Reshaping an antibody Fv against a DUF2769 domain-containing protein

The target is a DUF2769 domain-containing protein, with this sequence: MPKPVPDTEESMNVCRRFCGPCPSFKPNKLNEFDPHALFCARGKTQKPMSEVEDHGCNCFGCDLFSQYELEGGYFCFYGIEGKK

The starting Fv is: VH: QVQLTESGPGLVAPSQSLSITCTVSGFSVSDKFLHWVRQPPGKGLEWLVVILPDDRARYNSALKSRLSISKDNSKSQVFLKMNSLQTDDTAMYYCARLGSRNYWGQGTTLTVSS VL: DIELTQSPATLSVTPGDSVSLSCRASQSVFNALHWYQQKSHESPRLLIKYASKLESGIPSRFSGSGSGTDFTLSINSVETEDFGMYFCQQFLTAESTFGGGTKLEIK

Predicted complex (target, then binder):
């Protein structure tokens, strides 16, 4: 069962290691839009989806993904697991 | 209770087009990533494509020009289309939901033969 | 493209032997690697997820180790039901790839 990812500094430390090199993060300048990072805990980017290019996703290999039994990926596009 | 079931034509002539359907139950196709993977007889697994919740797709780069994927959320179905079939496209075709938990269909055999 | 190279291609053993199967990635995939067993005419069966986590229902004689580019599947005391194909899969990216497989066969 997927578990909610806590919005904590511990989670953010993992995110700095995995979201920074994510192929969709820098080319889309996702750091410049709310919530800026840690999308699996905070929600999808506020950048309009029509302006977001898919360059790939590293969420599947992130320590948070395995730790919280996530099943989705692309959390910057789709937000928190299970939330609409 | 998650189930994936592939269905397709079985036998197709070279140069024709293929459409294979994956019918799912136990989850919404709008919520999950769905993959197609094929396996030629006696050979390994070859990943083909993934469709994302918002219908974006990523394709195996070697096959991208011949592949397309779509889905119908109301029918709980995902469709793989492949053009310009060759005999070496003969394989078992699987749909799968891959992630921290993996679900595979039983597969459907495609034979491409004149 | 992330390539996975499995070795050996074939491994012939007697039941009771302990074996190790190798999977090497062309670039780091961190721990994003699954191991599968596949018997004739069956769908792949997940054995190990995230390099080292045993899937529910899989016998404890199976184990996985490694990270980055070098991964190992170990079977302690092979049983007759263990013969078949073994594949590794990377899932660091949505464009997943599989290794070419190792056939485990009876000597």
């Amino acid at each position: 069962m997927p578990k909610p990812v806590p919005d904590t500094e511990e989670s953010m430390n993992v995110c700095r290691r995995f979201c920074g090199p994510c192929p969709s993060f820098k080319p889309n300048k996702l750091n410049e839009f709310d919530p800026h990072a840690l999308f699996c805990a905070r929600g999808k980017t506020q950048k309009p989806m029509s302006e977001v290019e898919d360059h790939g996703c590293n969420c599947f290999g992130c320590d948070l993904f395995s730790q919280y039994e996530l099943e989705g990926g692309y959390f910057c596009f789709y937000g928190i697991e299970g939330k609409k | 209770q998650v189930q994936l079931t592939e269905s397709g034509p079985g036998l197709v002539a070279p140069s024709q087009s293929l459409s294979i359907t994956c019918t799912v139950s136990g989850f919404s196709v709008s919520d999950k990533f769905l993959h197609w993977v094929r396996q030629p007889p006696g050979k390994g697994l070859e990943w083909l494509v993934v469709i994302l919740p918002d219908d974006r797709a990523r394709y195996n780069s070697a096959l991208k020009s011949r592949l397309s994927i779509s889905k119908d959320n109301s029918k709980s179905q995902v469709f793989l289309k492949m053009n310009s079939l060759q005999t070496d496209d003969t394989a078992m075709y699987y749909c799968a939901r891959l992630g921290s938990r993996n679900y595979w269909g039983q597969g459907t055999t495609l034979t491409v033969s004149s | 493209d992330i390539e996975l190279t499995q070795s050996p291609a074939t491994l012939s053993v007697t039941p009771g032997d302990s074996v190790s199967l190798s999977c090497r990635a062309s670039q780091s995939v961190f721990n994003a690697l699954h191991w599968y067993q596949q018997k004739s005419h069956e769908s792949p069966r997940l054995l190990i997820k995230y390099a080292s986590k045993l899937e529910s229902g899989i016998p404890s004689r199976f184990s996985g180790s490694g990270s980055g580019t070098d991964f190992t599947l170990s079977i302690n005391s092979v049983e007759t039901e263990d013969f078949g194909m073994y594949f590794c899969q990377q899932f660091l990216t949505a464009e997943s790839t599989f290794g070419g497989g190792t056939k485990l066969e009876i000597k």

All structures and binding outcomes here are computed predictions, and none is a measurement.

Round 1 makes the swaps H:Leu52→Trp and L:Ala94→His (H: and L: mark the sequentially numbered heavy and light chains, and target residues have no prefix). Predicted binding is greatly reduced, so the starting Fv remains the reference, the best design so far, on which each round builds. In it, H:Leu52 rests against Tyr74 and Tyr78 of the target, and L:Ala94 against Phe60. The variant cannot be placed reliably, so its contacts are unknown. Tryptophan may be too bulky, or histidine too polar for its nonpolar neighbour.

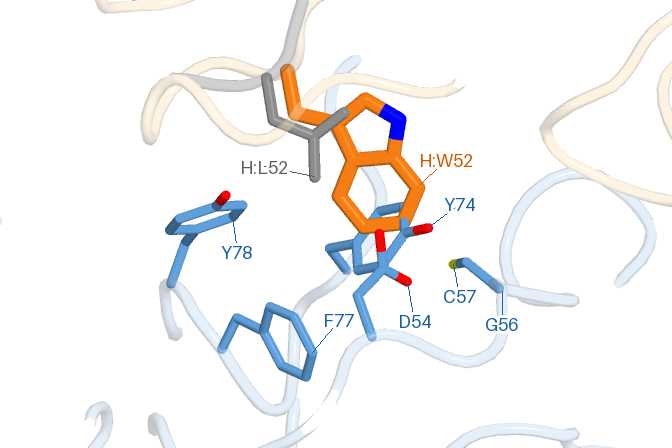
H:Leu52→Trp is laid onto the reference pose near Tyr74 and Tyr78, with the old side chain gray, the new one orange and target residues blue. The close-ups each come from a single predicted structure, whose polar contacts are dashed; the text follows the consensus of the predictions, so the two can differ.

Round 2 pairs H:Asp54→Ser with H:Ser100→Tyr, and the modelled interaction gets much weaker. In the reference, H:Asp54 lies against Tyr78 and hydrogen-bonds to it, while H:Ser100 bonds to the backbone of Leu70. No dependable binding mode emerges for the variant. Serine may be too short to reach Tyr78, and tyrosine holds its hydroxyl too far out to stand in easily for serine.

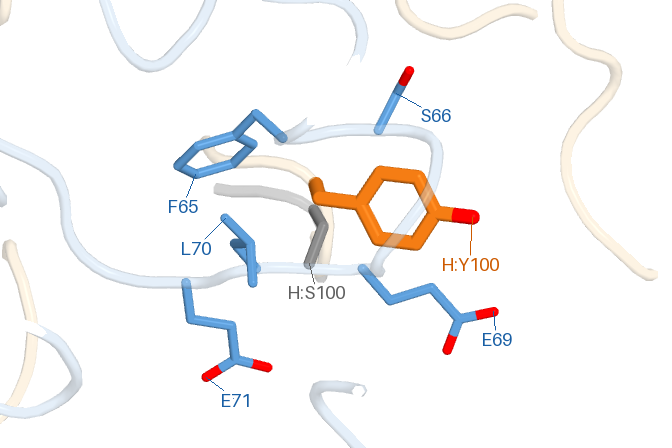
H:Ser100→Tyr is shown with Glu69, Leu70 and Glu71 of the target.

Round 3 tries H:Pro53→Ile and H:Arg56→Asp. The pair is expected to reduce affinity sharply. H:Pro53 originally touches Tyr78, and H:Arg56 lies against Phe77 while hydrogen-bonding to the backbone of Met49 and Val52. The new complex is too uncertain to inspect, but aspartate cannot donate hydrogen bonds to carbonyls as arginine does, and removing proline may loosen the loop.

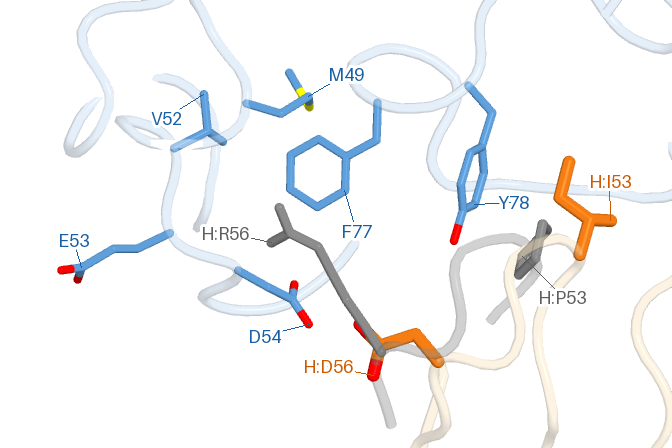
H:Arg56→Asp and H:Pro53→Ile appear beside Met49, Val52, Phe77 and Tyr78.

Round 4 introduces H:Leu52→His and H:Asp54→Lys, and predicted binding is reduced. Histidine keeps leucine's contacts with Tyr74 and Tyr78 and adds a hydrogen bond to Tyr78. Lysine still touches that ring but lacks aspartate's hydrogen bond. Elsewhere, H:Pro53 loses contact with Tyr78 and L:Leu92 gains one with Asn58. The gains apparently do not repay the disturbance around Tyr78.

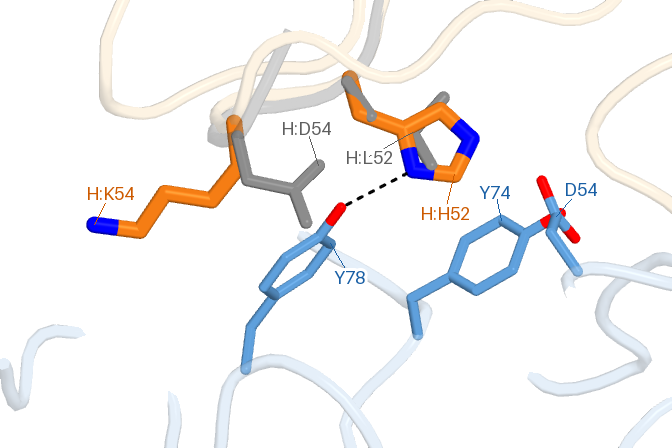
H:Leu52→His and H:Asp54→Lys are drawn with the target's Asp54, Tyr74 and Tyr78.

Round 5 combines H:Leu52→Pro and L:Tyr50→Arg. The modelled interaction becomes far weaker, and the Fv has no trustworthy placement. Both original residues meet aromatic surfaces: H:Leu52 the two target tyrosines, and L:Tyr50 the helix at Phe65 and Ser66. Proline may distort its loop, while arginine puts a flexible, charged group where a flat ring sat.

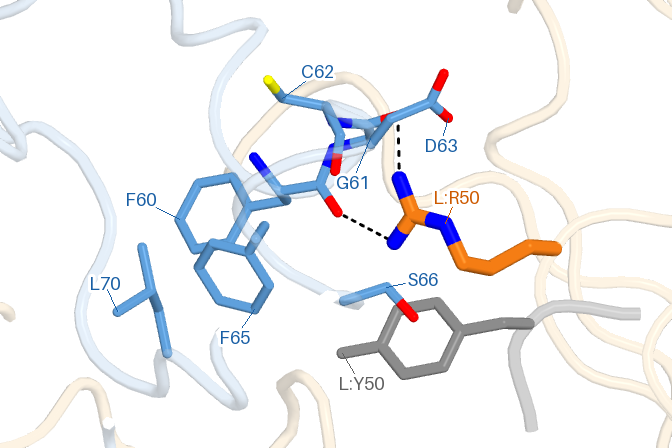
L:Tyr50→Arg is shown near Phe60, Phe65 and Ser66.

Round 6 makes H:Asp31→Thr and H:Asp54→Asn, which together are expected to reduce affinity greatly. H:Asp31 has no consistent target contact in the reference, whereas H:Asp54 bonds to Tyr78. Neutral asparagine may accept that hydrogen bond less well, but with two charges removed and no reliable structure, the cause stays open.

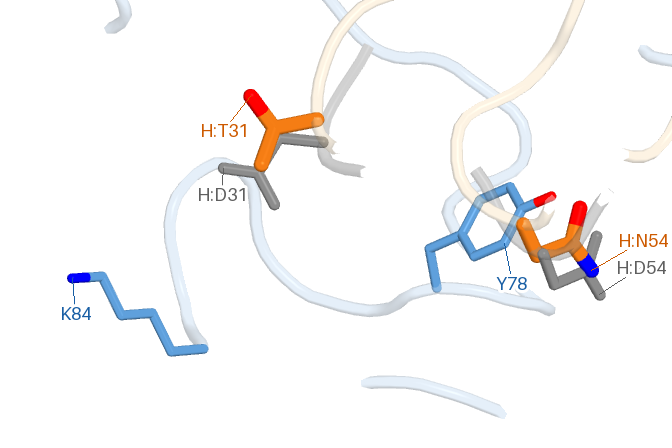
H:Asp54→Asn and H:Asp31→Thr appear with Tyr78 and Lys84.

Round 7 tests H:Phe33→Tyr with H:Arg101→His. Predicted binding falls steeply. H:Phe33 nestles among Phe60, Gly72, Gly73, Tyr74 and Tyr78, while H:Arg101 only grazes Glu71. The variant's contacts are unresolved. So enclosed a site may have no room for a hydroxyl, and histidine would also give up most of the positive charge near Glu71.

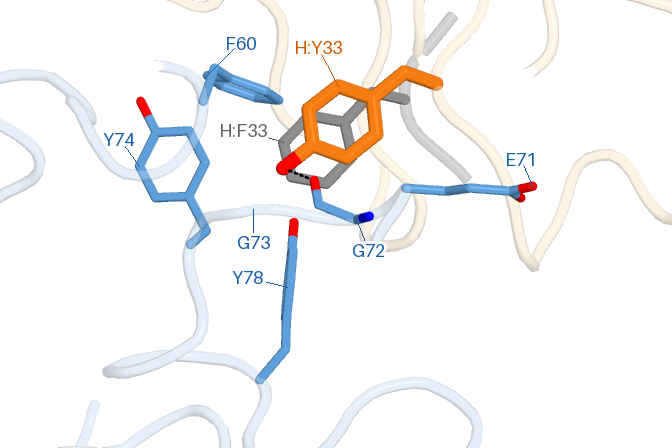
H:Phe33→Tyr is drawn among Phe60, Gly72, Gly73, Tyr74 and Tyr78.

Round 8 brings together H:Asp54→Ser and L:Tyr50→Arg, and the modelled interaction is much weaker. No credible complex results, but the bond to Tyr78 and the ring packing at Phe65 and Ser66 are both at risk. Each swap has now fared poorly with two different partners, which casts suspicion on both without isolating either.

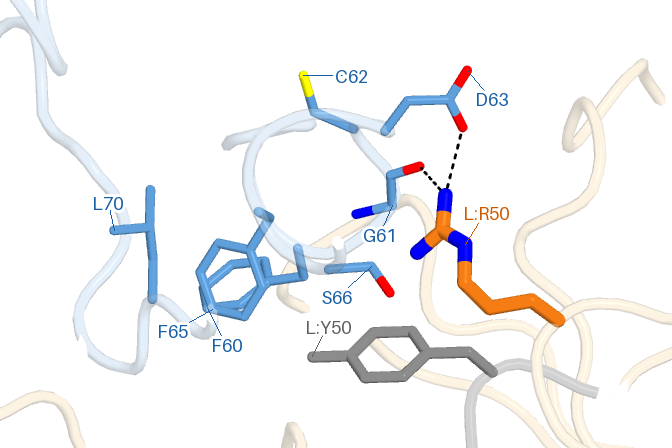
L:Tyr50→Arg appears alongside Asp63, Phe65, Ser66 and Leu70.

Round 9 applies H:Arg58→Ile and L:Ala94→Asp. A large reduction in affinity is expected. In the reference, H:Arg58 holds the target's Asp54 through a salt bridge and a backbone hydrogen bond, neither of which an isoleucine side chain can make. Aspartate would put a charge where L:Ala94 meets Phe60. Either could be costly, although the variant's position is too uncertain to tell.

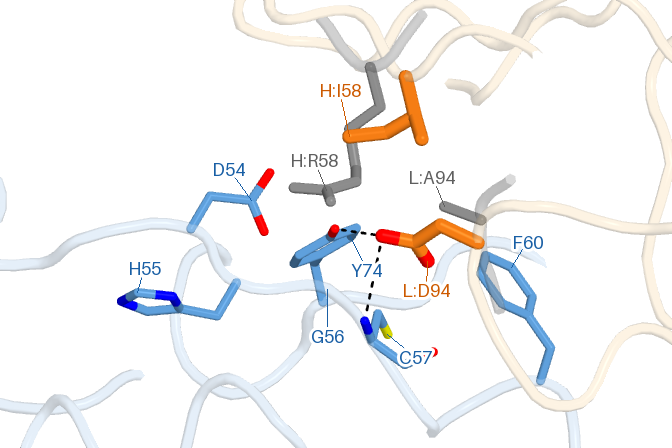
L:Ala94→Asp and H:Arg58→Ile are shown with the target's Asp54, Phe60 and Tyr74.

Round 10 pairs H:Phe33→Arg with L:Leu92→Asn, and predicted binding is greatly reduced. L:Leu92 only brushes Cys57, Asn58, Phe60 and Gly61, whereas H:Phe33 sits within the aromatic cluster. Burying a charge there seems the likelier problem, though there is no dependable structure to confirm it.

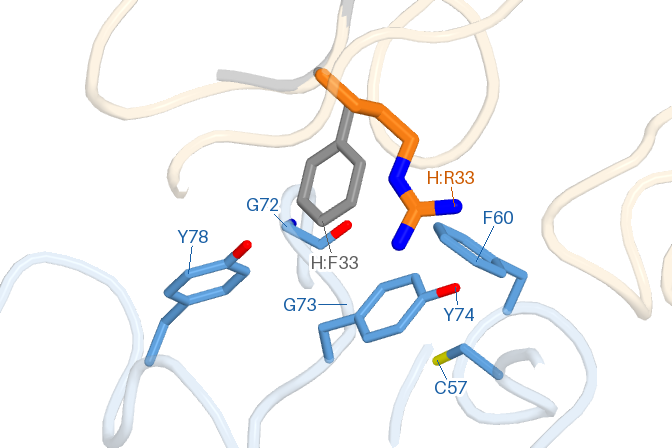
H:Phe33→Arg is laid onto the reference pose among Phe60, Tyr74 and Tyr78.

Round 11 tries H:Leu52→Phe and L:Ala94→Ile. Predicted binding is improved, and this variant becomes the reference. Where leucine touched Tyr74 and Tyr78, H:Phe52 touches Tyr74 and the target's Asp54. L:Ile94 keeps alanine's contact with Phe60 using a larger nonpolar side chain. Set against round 1, this suggests that moderate hydrocarbon bulk suits these positions, though the credit cannot be divided between them.

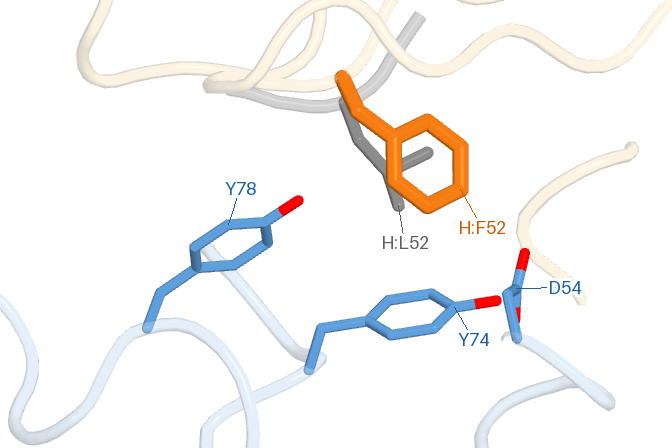
H:Leu52→Phe is drawn beside the target's Asp54, Tyr74 and Tyr78.

Round 12 introduces L:Tyr50→Ile and L:Leu92→Ile. The modelled interaction gets stronger, and both swaps pass into the reference. L:Ile50 keeps tyrosine's contact with Ser66 but loses Phe65, and L:Ile92 skims Cys57, Phe60 and Gly61 just as leucine did. On the other chain, H:Phe52 gains contact with Tyr78. A subtle repositioning may be responsible, since the contacts at the swapped sites do not explain the gain.

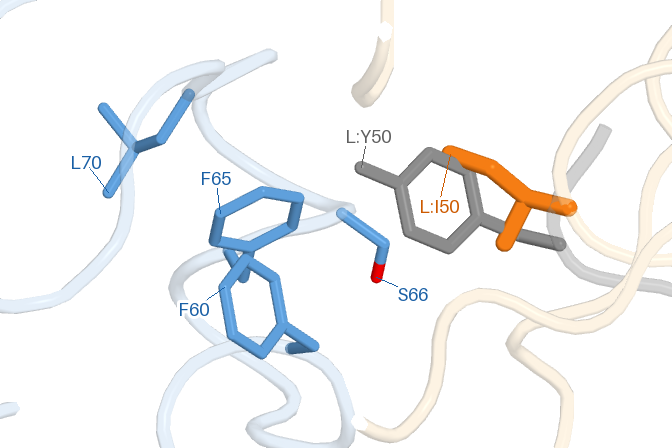
L:Tyr50→Ile is shown with Phe60, Phe65, Ser66 and Leu70.

Round 13 combines H:Ser100→Arg and L:Phe91→Gln. These are expected to reduce affinity, so neither is kept. Serine's hydrogen bonds to the backbone of Glu69 and Leu70 give way to simple packing of arginine along Glu69, Leu70 and Glu71. Glutamine still touches Phe60, but without an aromatic ring. H:Arg101 gains a salt bridge to Glu71, which seemingly cannot offset the lost bonds, the lost ring or both.

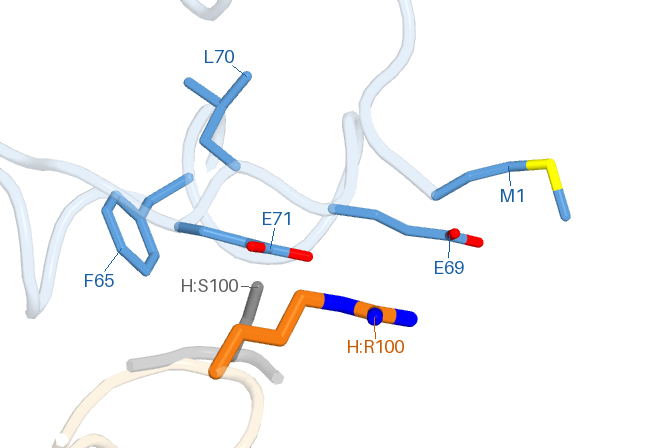
H:Ser100→Arg appears next to Glu69, Leu70 and Glu71.

Round 14 makes L:Ala32→Lys and L:Ile50→Tyr, restoring the original residue at the second site. The pair is expected to enhance affinity and gives the new reference. Alanine scarcely reached Phe60, whereas L:Lys32 lies along Phe60 and Gly61 and hydrogen-bonds to the Phe60 backbone. L:Tyr50 touches Ser66, as isoleucine did. H:Arg101 now rests against Glu71, while H:Lys32 loses its salt bridge to Glu81 and L:Phe91 its packing with Phe60. The new lysine's long stem and donor tip offer a plausible explanation, but it is not tested alone.

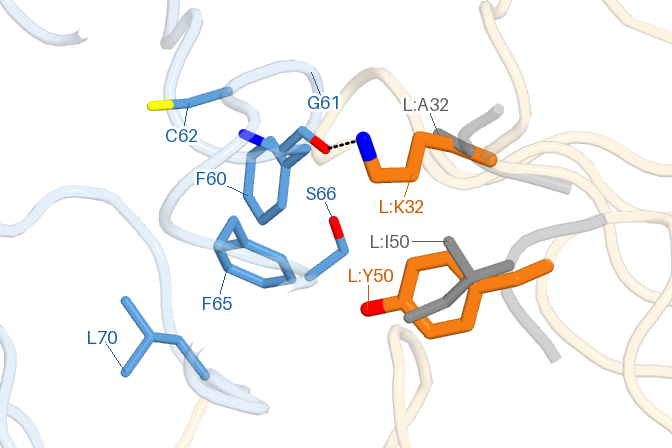
L:Ala32→Lys and L:Ile50→Tyr are drawn with Phe60, Gly61, Phe65 and Ser66.

Round 15 tests L:Tyr50→Arg with L:Ile92→Thr. The modelled interaction gets weaker, and the reference stands. Arginine gives up the Ser66 contact and finds no lasting partner. L:Ile92 sits against Gly61 in this reference, but the smaller, more polar threonine merely grazes Cys57 and Phe60. The lost packing probably outweighs a new hydrogen bond from L:Lys32 to Ser66.

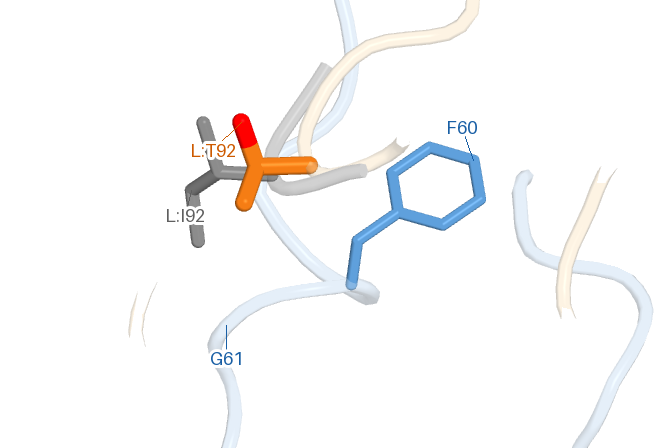
L:Ile92→Thr is shown beside Phe60 and Gly61.

The best design overall comes from round 14 and differs from the start by H:Leu52→Phe, L:Ala32→Lys, L:Leu92→Ile and L:Ala94→Ile. Its predicted binding is greatly improved over the start, and its interface is modelled with confidence.

Its sequence is: VH: QVQLTESGPGLVAPSQSLSITCTVSGFSVSDKFLHWVRQPPGKGLEWLVVIFPDDRARYNSALKSRLSISKDNSKSQVFLKMNSLQTDDTAMYYCARLGSRNYWGQGTTLTVSS VL: DIELTQSPATLSVTPGDSVSLSCRASQSVFNKLHWYQQKSHESPRLLIKYASKLESGIPSRFSGSGSGTDFTLSINSVETEDFGMYFCQQFITIESTFGGGTKLEIK

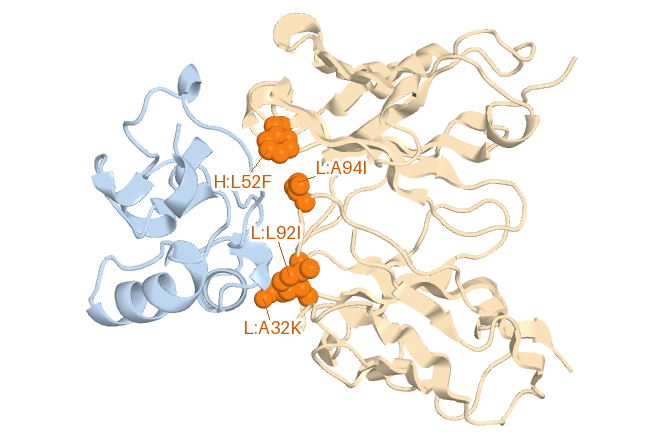
The whole final complex is shown with the target pale blue, the Fv pale orange and the side chains that differ from the start as orange spheres.

Against this target, the predictions favor nonpolar side chains over the aromatic patch of Phe60, Tyr74 and Tyr78. H:Phe33, H:Phe52, H:Pro53 and L:Ile94 cover it, with L:Ile92 nearby on Gly61 and an uncharged residue, tyrosine or isoleucine, at L:50 beside Ser66. Around the patch they favor hydrogen-bond donors that reach the target's backbone: H:Arg56 for Met49 and Val52, the small H:Ser100 for Leu70, and L:Lys32 for Phe60. H:Asp54 supplies the bond to Tyr78. Matched charges complete the interface, with H:Arg58 facing the target's Asp54, H:Arg97 and H:Arg101 facing Glu71, and H:Asp31 facing Lys84.

Because every swap comes with a partner, the warnings for single positions are inferences. The predictions disfavor polar or charged replacements at H:33, L:91, L:92 and L:94, arginine at L:50, and tryptophan, histidine or proline at H:52. They also disfavor enlarging H:Ser100 or giving up H:Asp54, H:Arg56 or H:Arg58. What they reward is a modest increase in nonpolar bulk at the aromatic patch, with the surrounding hydrogen bonds kept or extended.